Researcher: The target is L-dopachrome isomerase from a Verrucomicrobiota bacterium: MPYLLIRTNRQISEAEQSSLLAEASQIVATSLAKPEKYVMVGYEPTSALVFDSKPDPAVFLDLRSIGIPEPARKTIAGALAKCMVERLDVSADRVYLVMTDVPAKHWGQGETTFG

The starting minibinder is: GLSPRERRRELREQLAAAQLQLEFARFNIRQLRREKKEHLAEIKSPKHKAKVAAAQSQLIRDNREVKAAIEARILRLERALQ

Modelled complex:
């Protein structure tokens, strides 16, 4: 159960958002070796984002997942950063990722939990 | 295009990446199975236990399908490198 939230001050068209979300979903599924049918990805543009005291393009990625294999972390970070650079036209050094490994019992779906 | 030497190098890189993905798929299944066992032991209500068990079982089955797809890709890459 991965959830990726893309927060950025980069506004893009609806067509570009659809392409970004589809590619990010595939990257998460492939990089974690998880079924894509369980991947959720959100795009959340903001008018106010500052990094290094500058309003220049930046991206904060919040990835939560039931299990993140330790060796996968570097692969995911690299693949997602490359995707952000290419699709959002941001500098790689202004892309940050936080990864949270969530126990299955803390993950709800509908009226139940996964563990 | 890629030379034969470059193509073979690229196939080896793809194989190494797929082997790492298989390791991740195995980890994912082991973790889900361990957490299923632990959490079901904590649930007292038979109705609630049955719902959680069904959701966990489906999640494990779907992860096994991903593992099988990775295994099939590894076999194809190995044959291409013979």
């Amino acid at each position: 159960m991965p959830y990726l939230l893309i927060r950025t001050n980069r506004q893009i068209s609806e067509a570009e958002q659809s392409s970004l979300l589809a590619e990010a979903s595939q990257i998460v599924a492939t990089s974690l070796a998880k079924p894509e049918k369980y991947v959720m990805v959100g795009y959340e543009p903001t008018s106010a984002l500052v990094f290094d005291s500058k309003p220049d393009p930046a991206v904060f990625l919040d990835l939560r997942s039931i299990g993140i294999p330790e060796p996968a972390r570097k692969t995911i970070a690299g693949a997602l950063a490359k995707c952000m650079v290419e699709r959002l036209d941001v500098s790689a050094d202004r892309v940050y990722l936080v990864m949270t490994d969530v126990p299955a019992k803390h993950w709800g779906q509908g009226e139940t939990t996964f563990g | 295009g890629l030379s034969p030497r470059e193509r073979r190098r690229e196939l080896r890189e793809q194989l190494a990446a797929a082997q790492l993905q298989l390791e991740f798929a195995r980890f994912n299944i082991r973790q889900l199975r361990r957490e299923k066992k632990e959490h079901l032991a904590e649930i007292k209500s038979p109705k609630h236990k049955a719902k959680v068990a069904a959701a966990q079982s489906q999640l494990i089955r779907d992860n096994r399908e991903v593992k099988a797809a990775i295994e099939a890709r590894i076999l194809r890459l190995e044959r291409a490198l013979q």

Modeller: Every structure and change in binding here is computed, not measured.

Researcher: Is the binder's Ala25→Leu + Asn28→Gln mutant a stronger binder?

Modeller: No, it's predicted to be far weaker, with no reliable placement. In the parent, Asn28 on helix 1 hydrogen-bonds to the target's Lys34 and the backbone of Leu32 and Ala33. Longer glutamine may overshoot, or leucine may crowd target Ala33.

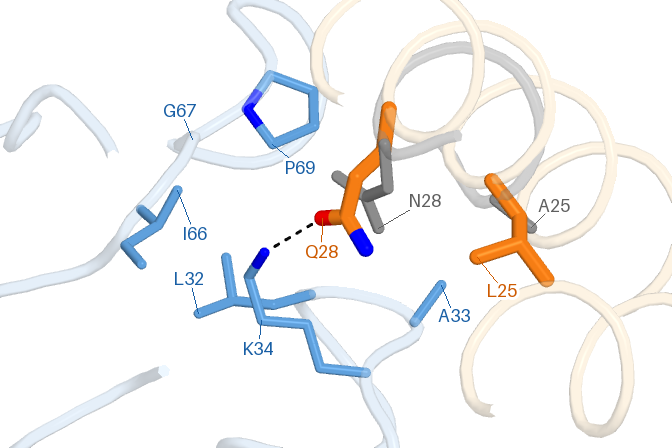
Asn28→Gln + Ala25→Leu near target Leu32, Ala33 and Lys34, with old side chains gray, new ones orange and target residues blue. Here and below, any dashes link polar atoms that lie close in one sampled model; the text goes by what most predictions agree on, which may be fewer bonds.

Researcher: How does Gln21→Lys + Ala25→Tyr + Gln31→Glu + Glu35→Leu change binding?

Modeller: It sharply erodes predicted binding, and the binder's position becomes uncertain. Gln21 and Glu35 originally hydrogen-bond to the backbone of target Thr30 and Ala104, respectively. Losing those bonds or enlarging position 25 could be responsible.

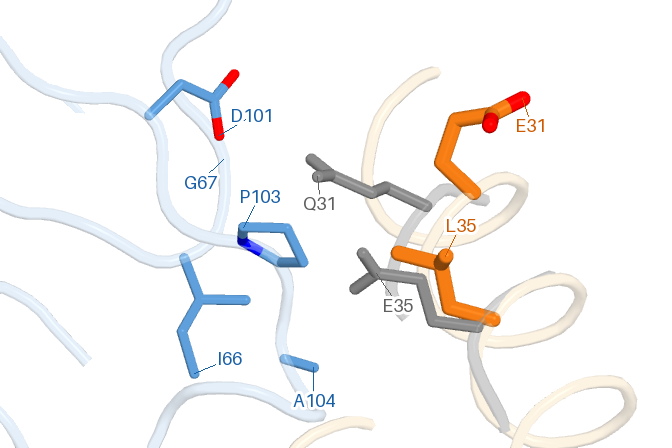
Glu35→Leu + Gln31→Glu laid onto the parent's pose, near target Asp101, Pro103 and Ala104.

Researcher: What's the effect of Glu35→Val + Ile70→Phe?

Modeller: Neutral, by prediction, so the parent stays. Valine rests against target Ala104 without glutamate's hydrogen bond, while Phe70 on helix 2 sits more fully against target Ala33. Some contacts vanish elsewhere, including binder Asn28's bond to target Lys34, so gains and losses may cancel.

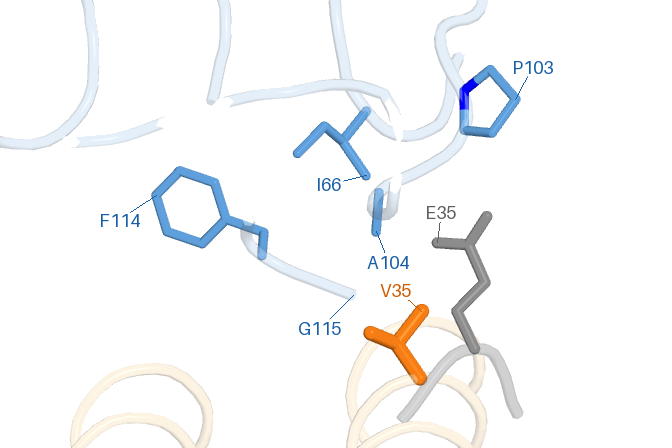
Glu35→Val beside target Pro103 and Ala104.

Researcher: How does His39→Val + Gln58→Arg + Leu59→Met + Asn63→Gln alter recognition of the target?

Modeller: Predicted recognition is essentially unchanged. Val39 keeps target Gly115 but loses Lys105, and Met59 additionally reaches target Met1. Gln63 trades contact with target Pro35 for a hydrogen bond to Ala33's backbone, while binder Asn28 again loses its bond to target Lys34. None is carried forward.

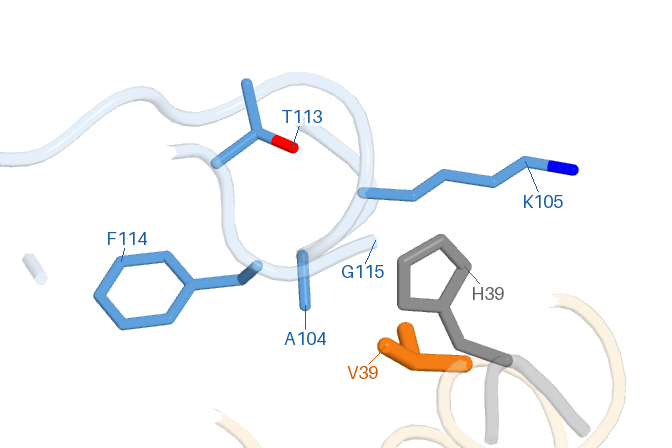
His39→Val near target Lys105 and Gly115.

Researcher: Does Lys51→Arg + Val52→Ala + Gln56→Glu + Asp62→Glu bind more strongly?

Modeller: No, it's modelled as weaker. Smaller Ala52 leaves target Gly115, and Glu56 loses the hydrogen bond to target Phe114's backbone. Glu62 preserves the salt bridge to target Lys37 but leaves Pro35. Helix 2's hold on the target's tail seems to loosen.

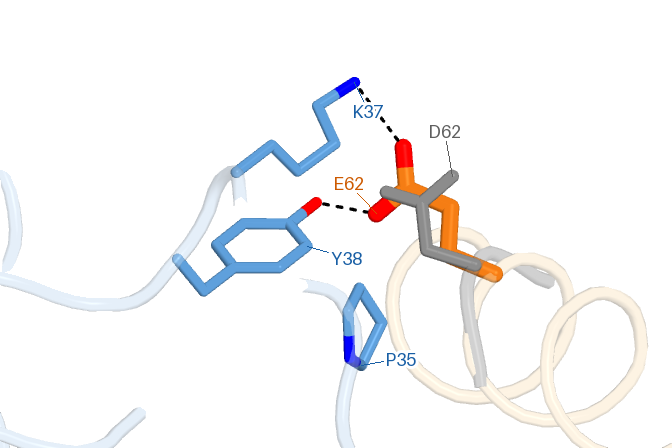
Asp62→Glu beside target Pro35, Lys37 and Tyr38.

Researcher: What does Leu32→Met + Ile70→Phe do to binding?

Modeller: It erodes predicted binding. Binder position 32 goes from grazing target Ile66 to grazing Lys34, and Phe70 again meets target Ala33. Phe70 appeared in a neutral mutant, which casts suspicion on methionine, but the contacts don't explain the drop.

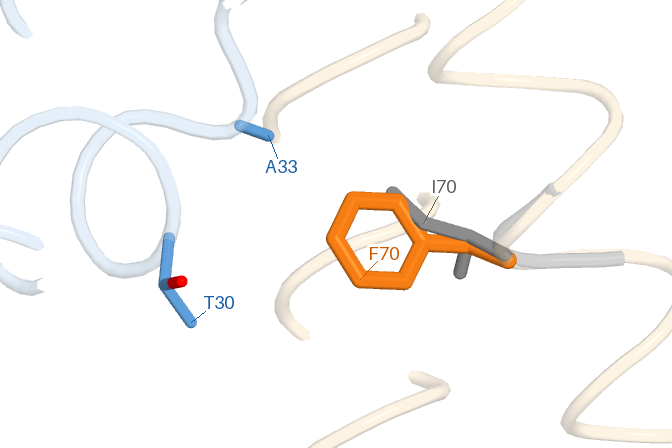
Ile70→Phe near target Thr30 and Ala33.

Researcher: And the effect of Ala25→Gly + Asn28→Ser + Gln31→Arg + Asp62→Glu?

Modeller: Negative, in the predictions. Arg31 gains a salt bridge to target Asp101, but short Ser28 loses asparagine's hydrogen bonds, and Glu62 no longer bonds to target Tyr38. Glycine may also destabilise helix 1.

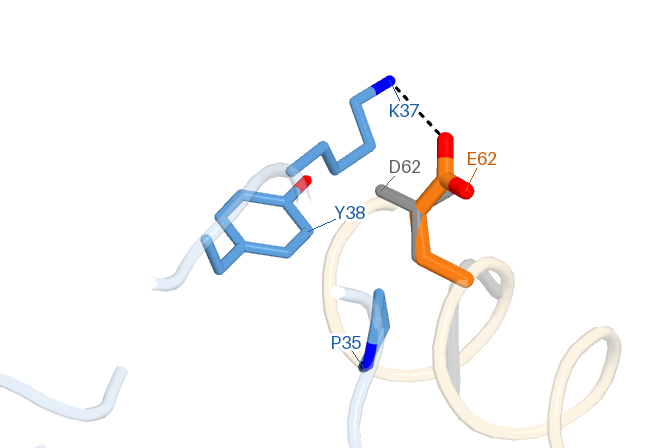
Asp62→Glu with target Pro35, Lys37 and Tyr38.

Researcher: How is recognition altered by Phe24→Tyr + Phe27→Asp + Asn28→Ile + His39→Tyr?

Modeller: Predicted recognition worsens greatly. Tyr24 adds a hydrogen bond to target Pro71's backbone, and Tyr39 reaches target Ala104. However, charged Asp27 abandons target Pro69, and Ile28's side chain cannot hydrogen-bond. Those losses plausibly dominate.

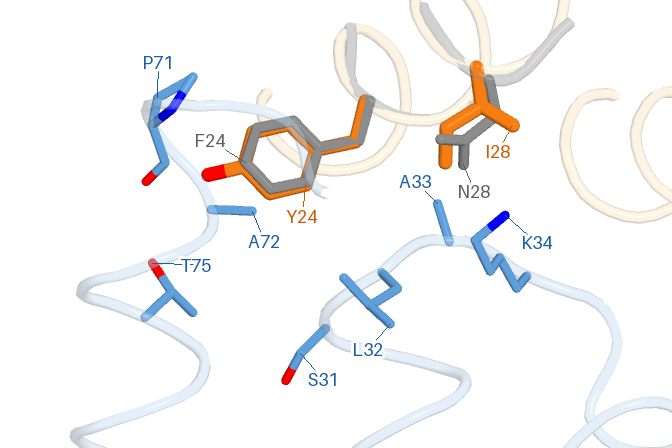
Phe24→Tyr + Asn28→Ile near target Leu32, Ala33, Lys34 and Pro71.

Researcher: Is Phe24→Lys + Asn28→Ala + Glu35→Tyr + Glu42→Gln a stronger binder?

Modeller: No, it's predicted to be much weaker, with no dependable binding arrangement. Lysine replaces a ring lying on the target's nonpolar Pro69, Pro71 and Ala72, and alanine removes Asn28's polar group. Either could matter, though these substitutions aren't separated.

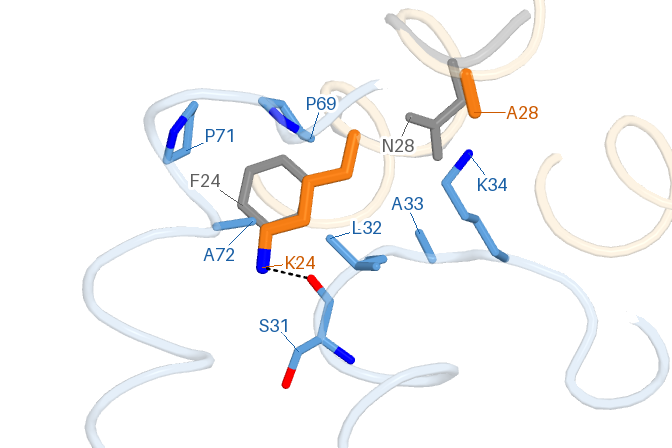
Phe24→Lys + Asn28→Ala near target Lys34, Pro69, Pro71 and Ala72.

Researcher: How does Glu35→Gln + Asp62→Asn change binding?

Modeller: It leaves predicted binding about as is, and the parent stays. Gln35 retains the bond to target Ala104. Asn62 loses the salt bridge but still nestles against target Pro35, Lys37 and Tyr38, hydrogen-bonding to the tyrosine. Shape seems to matter more than charge here.

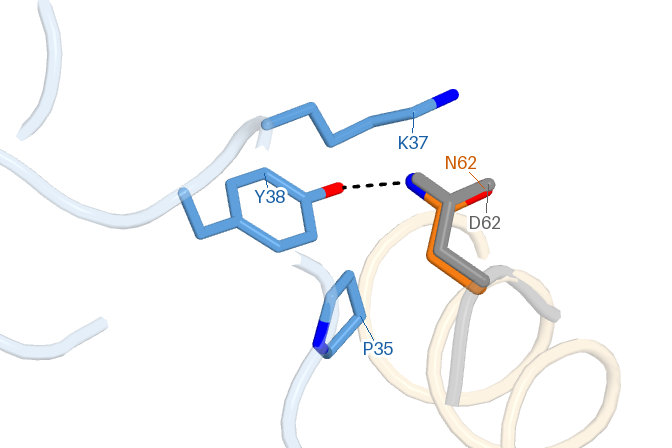
Asp62→Asn beside target Pro35, Lys37 and Tyr38.

Researcher: What's the effect of Phe27→Ile + Asn63→His?

Modeller: Positive, as computed, and this mutant becomes the parent. Ile27 touches target Pro71 as well as Pro69, while His63 spans target Lys34 as well as Pro35. A branched hydrocarbon may suit the prolines, and a ring may cover the loop better, but the credit can't be divided.

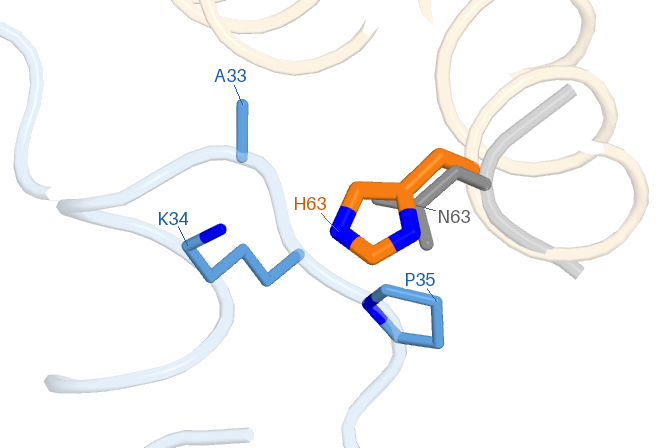
Asn63→His beside target Ala33, Lys34 and Pro35.

Researcher: How does Leu32→Tyr + Asp62→Leu alter recognition?

Modeller: Predicted recognition worsens. Tyr32 gains hydrogen bonds to target Lys34 and Ile66's backbone. Leu62 keeps aspartate's neighbours but loses both the salt bridge and the bond to target Tyr38, possibly leaving polar groups without partners.

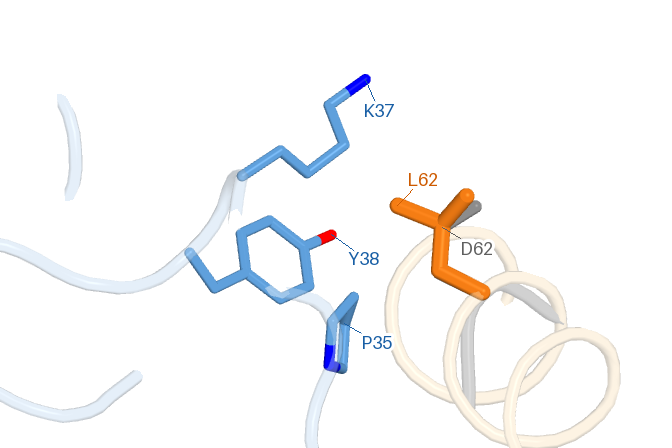
Asp62→Leu beside target Pro35, Lys37 and Tyr38.

Researcher: Does Phe24→Tyr + Gln31→Asp + His39→Asn + Ala55→Met bind more strongly?

Modeller: Yes, it's predicted to, and it becomes the parent. Tyr24 keeps the ring's contacts and adds hydrogen bonds to target Thr75 and Pro71's backbone. Met55 extends beyond target Phe114 to Gln109 and Thr112. Asp31 and Asn39 give up contacts, so Tyr24 and Met55 are the likelier contributors. Tyrosine's earlier poor showing probably reflects its companion substitutions.

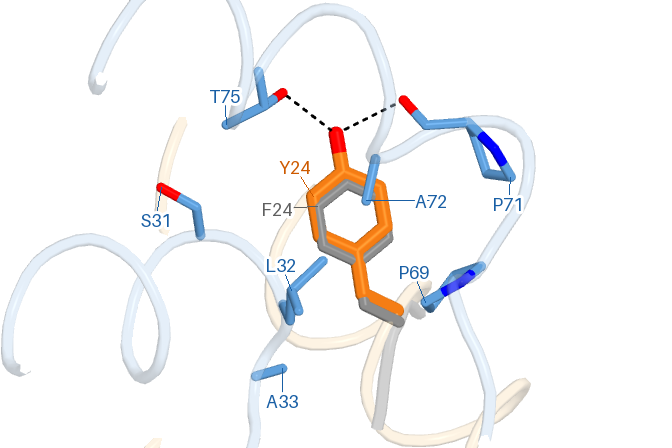
Phe24→Tyr beside target Pro69, Pro71, Ala72 and Thr75.

Researcher: What does Ile43→Val + Asp62→Gln do to binding?

Modeller: It erodes predicted binding. Val43, in the binder's loop, loses a faint contact with target Gly115. Gln62 loses target Lys37 and the hydrogen bond to Tyr38. Since asparagine was tolerated, glutamine's extra length may be the problem.

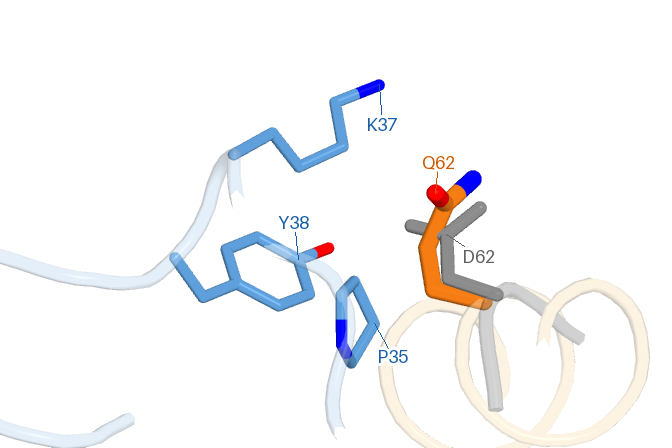
Asp62→Gln beside target Pro35, Lys37 and Tyr38.

Researcher: And the effect of Leu59→Pro + Asp62→Ser?

Modeller: Negative, by prediction. Ser62 hydrogen-bonds to target Lys37 and Tyr38 but lacks aspartate's salt bridge and close fit against the lysine. Pro59 still touches target Tyr38, though proline may distort helix 2. Binder Glu42 also loses its salt bridge to target Lys105.

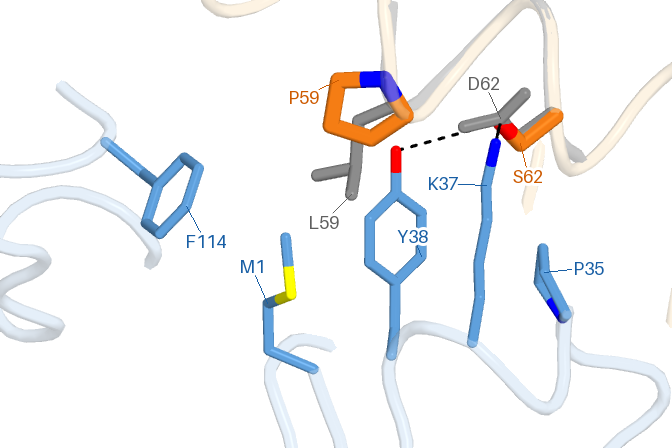
Asp62→Ser + Leu59→Pro near target Pro35, Lys37, Tyr38 and Phe114.

Researcher: How does Tyr24→Arg + His48→Asn + Lys51→Glu + Val66→Phe alter recognition?

Modeller: Predicted recognition worsens sharply. Arg24 hydrogen-bonds to target Thr75 and Ser31's backbone but leaves Pro71, while Asn48 and Glu51 lose target Thr112. Phe66 reaches target Lys34 as binder His63 stops resting against it and binder Asp62 leaves target Pro35. Both the missing ring at 24 and crowding at 66 could contribute.

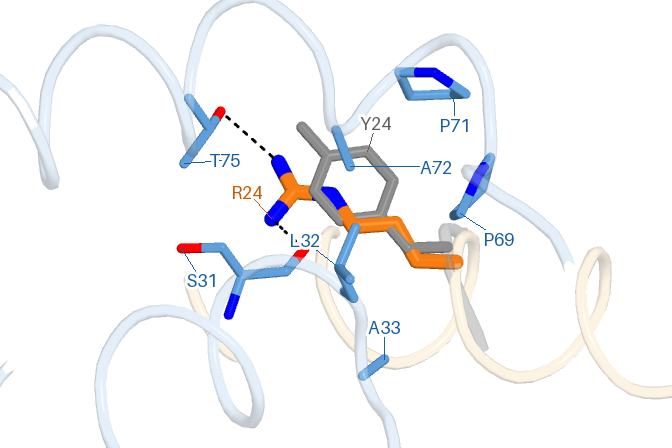
Tyr24→Arg near target Ser31, Pro69, Pro71 and Thr75.

Researcher: Which design is best overall?

Modeller: The one carrying Phe24→Tyr + Phe27→Ile + Gln31→Asp + His39→Asn + Ala55→Met + Asn63→His. It has a confidently modelled interface and is predicted to bind far better than the start: GLSPRERRRELREQLAAAQLQLEYARINIRDLRREKKENLAEIKSPKHKAKVAAMQSQLIRDHREVKAAIEARILRLERALQ

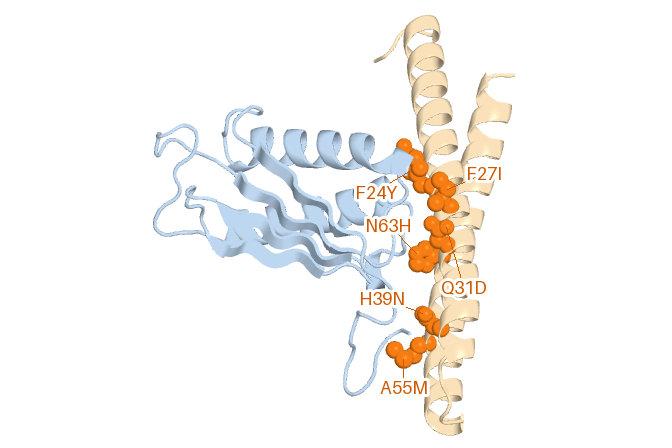
The final complex, target pale blue and binder pale orange, with side chains that differ from the start as orange spheres.

Researcher: What does this target want from a binder?

Modeller: On helix 1, the predictions favor an aromatic ring at 24, preferably tyrosine, and a nonpolar residue such as isoleucine at 27, covering the target's Pro69 and Pro71. They favor keeping Asn28 to hydrogen-bond with the target's Leu32–Lys34 stretch, since every mutant replacing it fares worse. Position 35 is more forgiving.

On helix 2, they favor Val52, Met55 and Gln56 against the target's tail around Phe114, and His63 and Val66 around target Pro35. Position 62 suits a short polar residue, aspartate or asparagine, beside target Lys37 and Tyr38.

They disfavor positive charge at 24, negative charge at 27, bulk at 25, proline within helix 2, and longer, smaller or nonpolar residues at 62. Because the substitutions come in groups, these preferences remain inferences.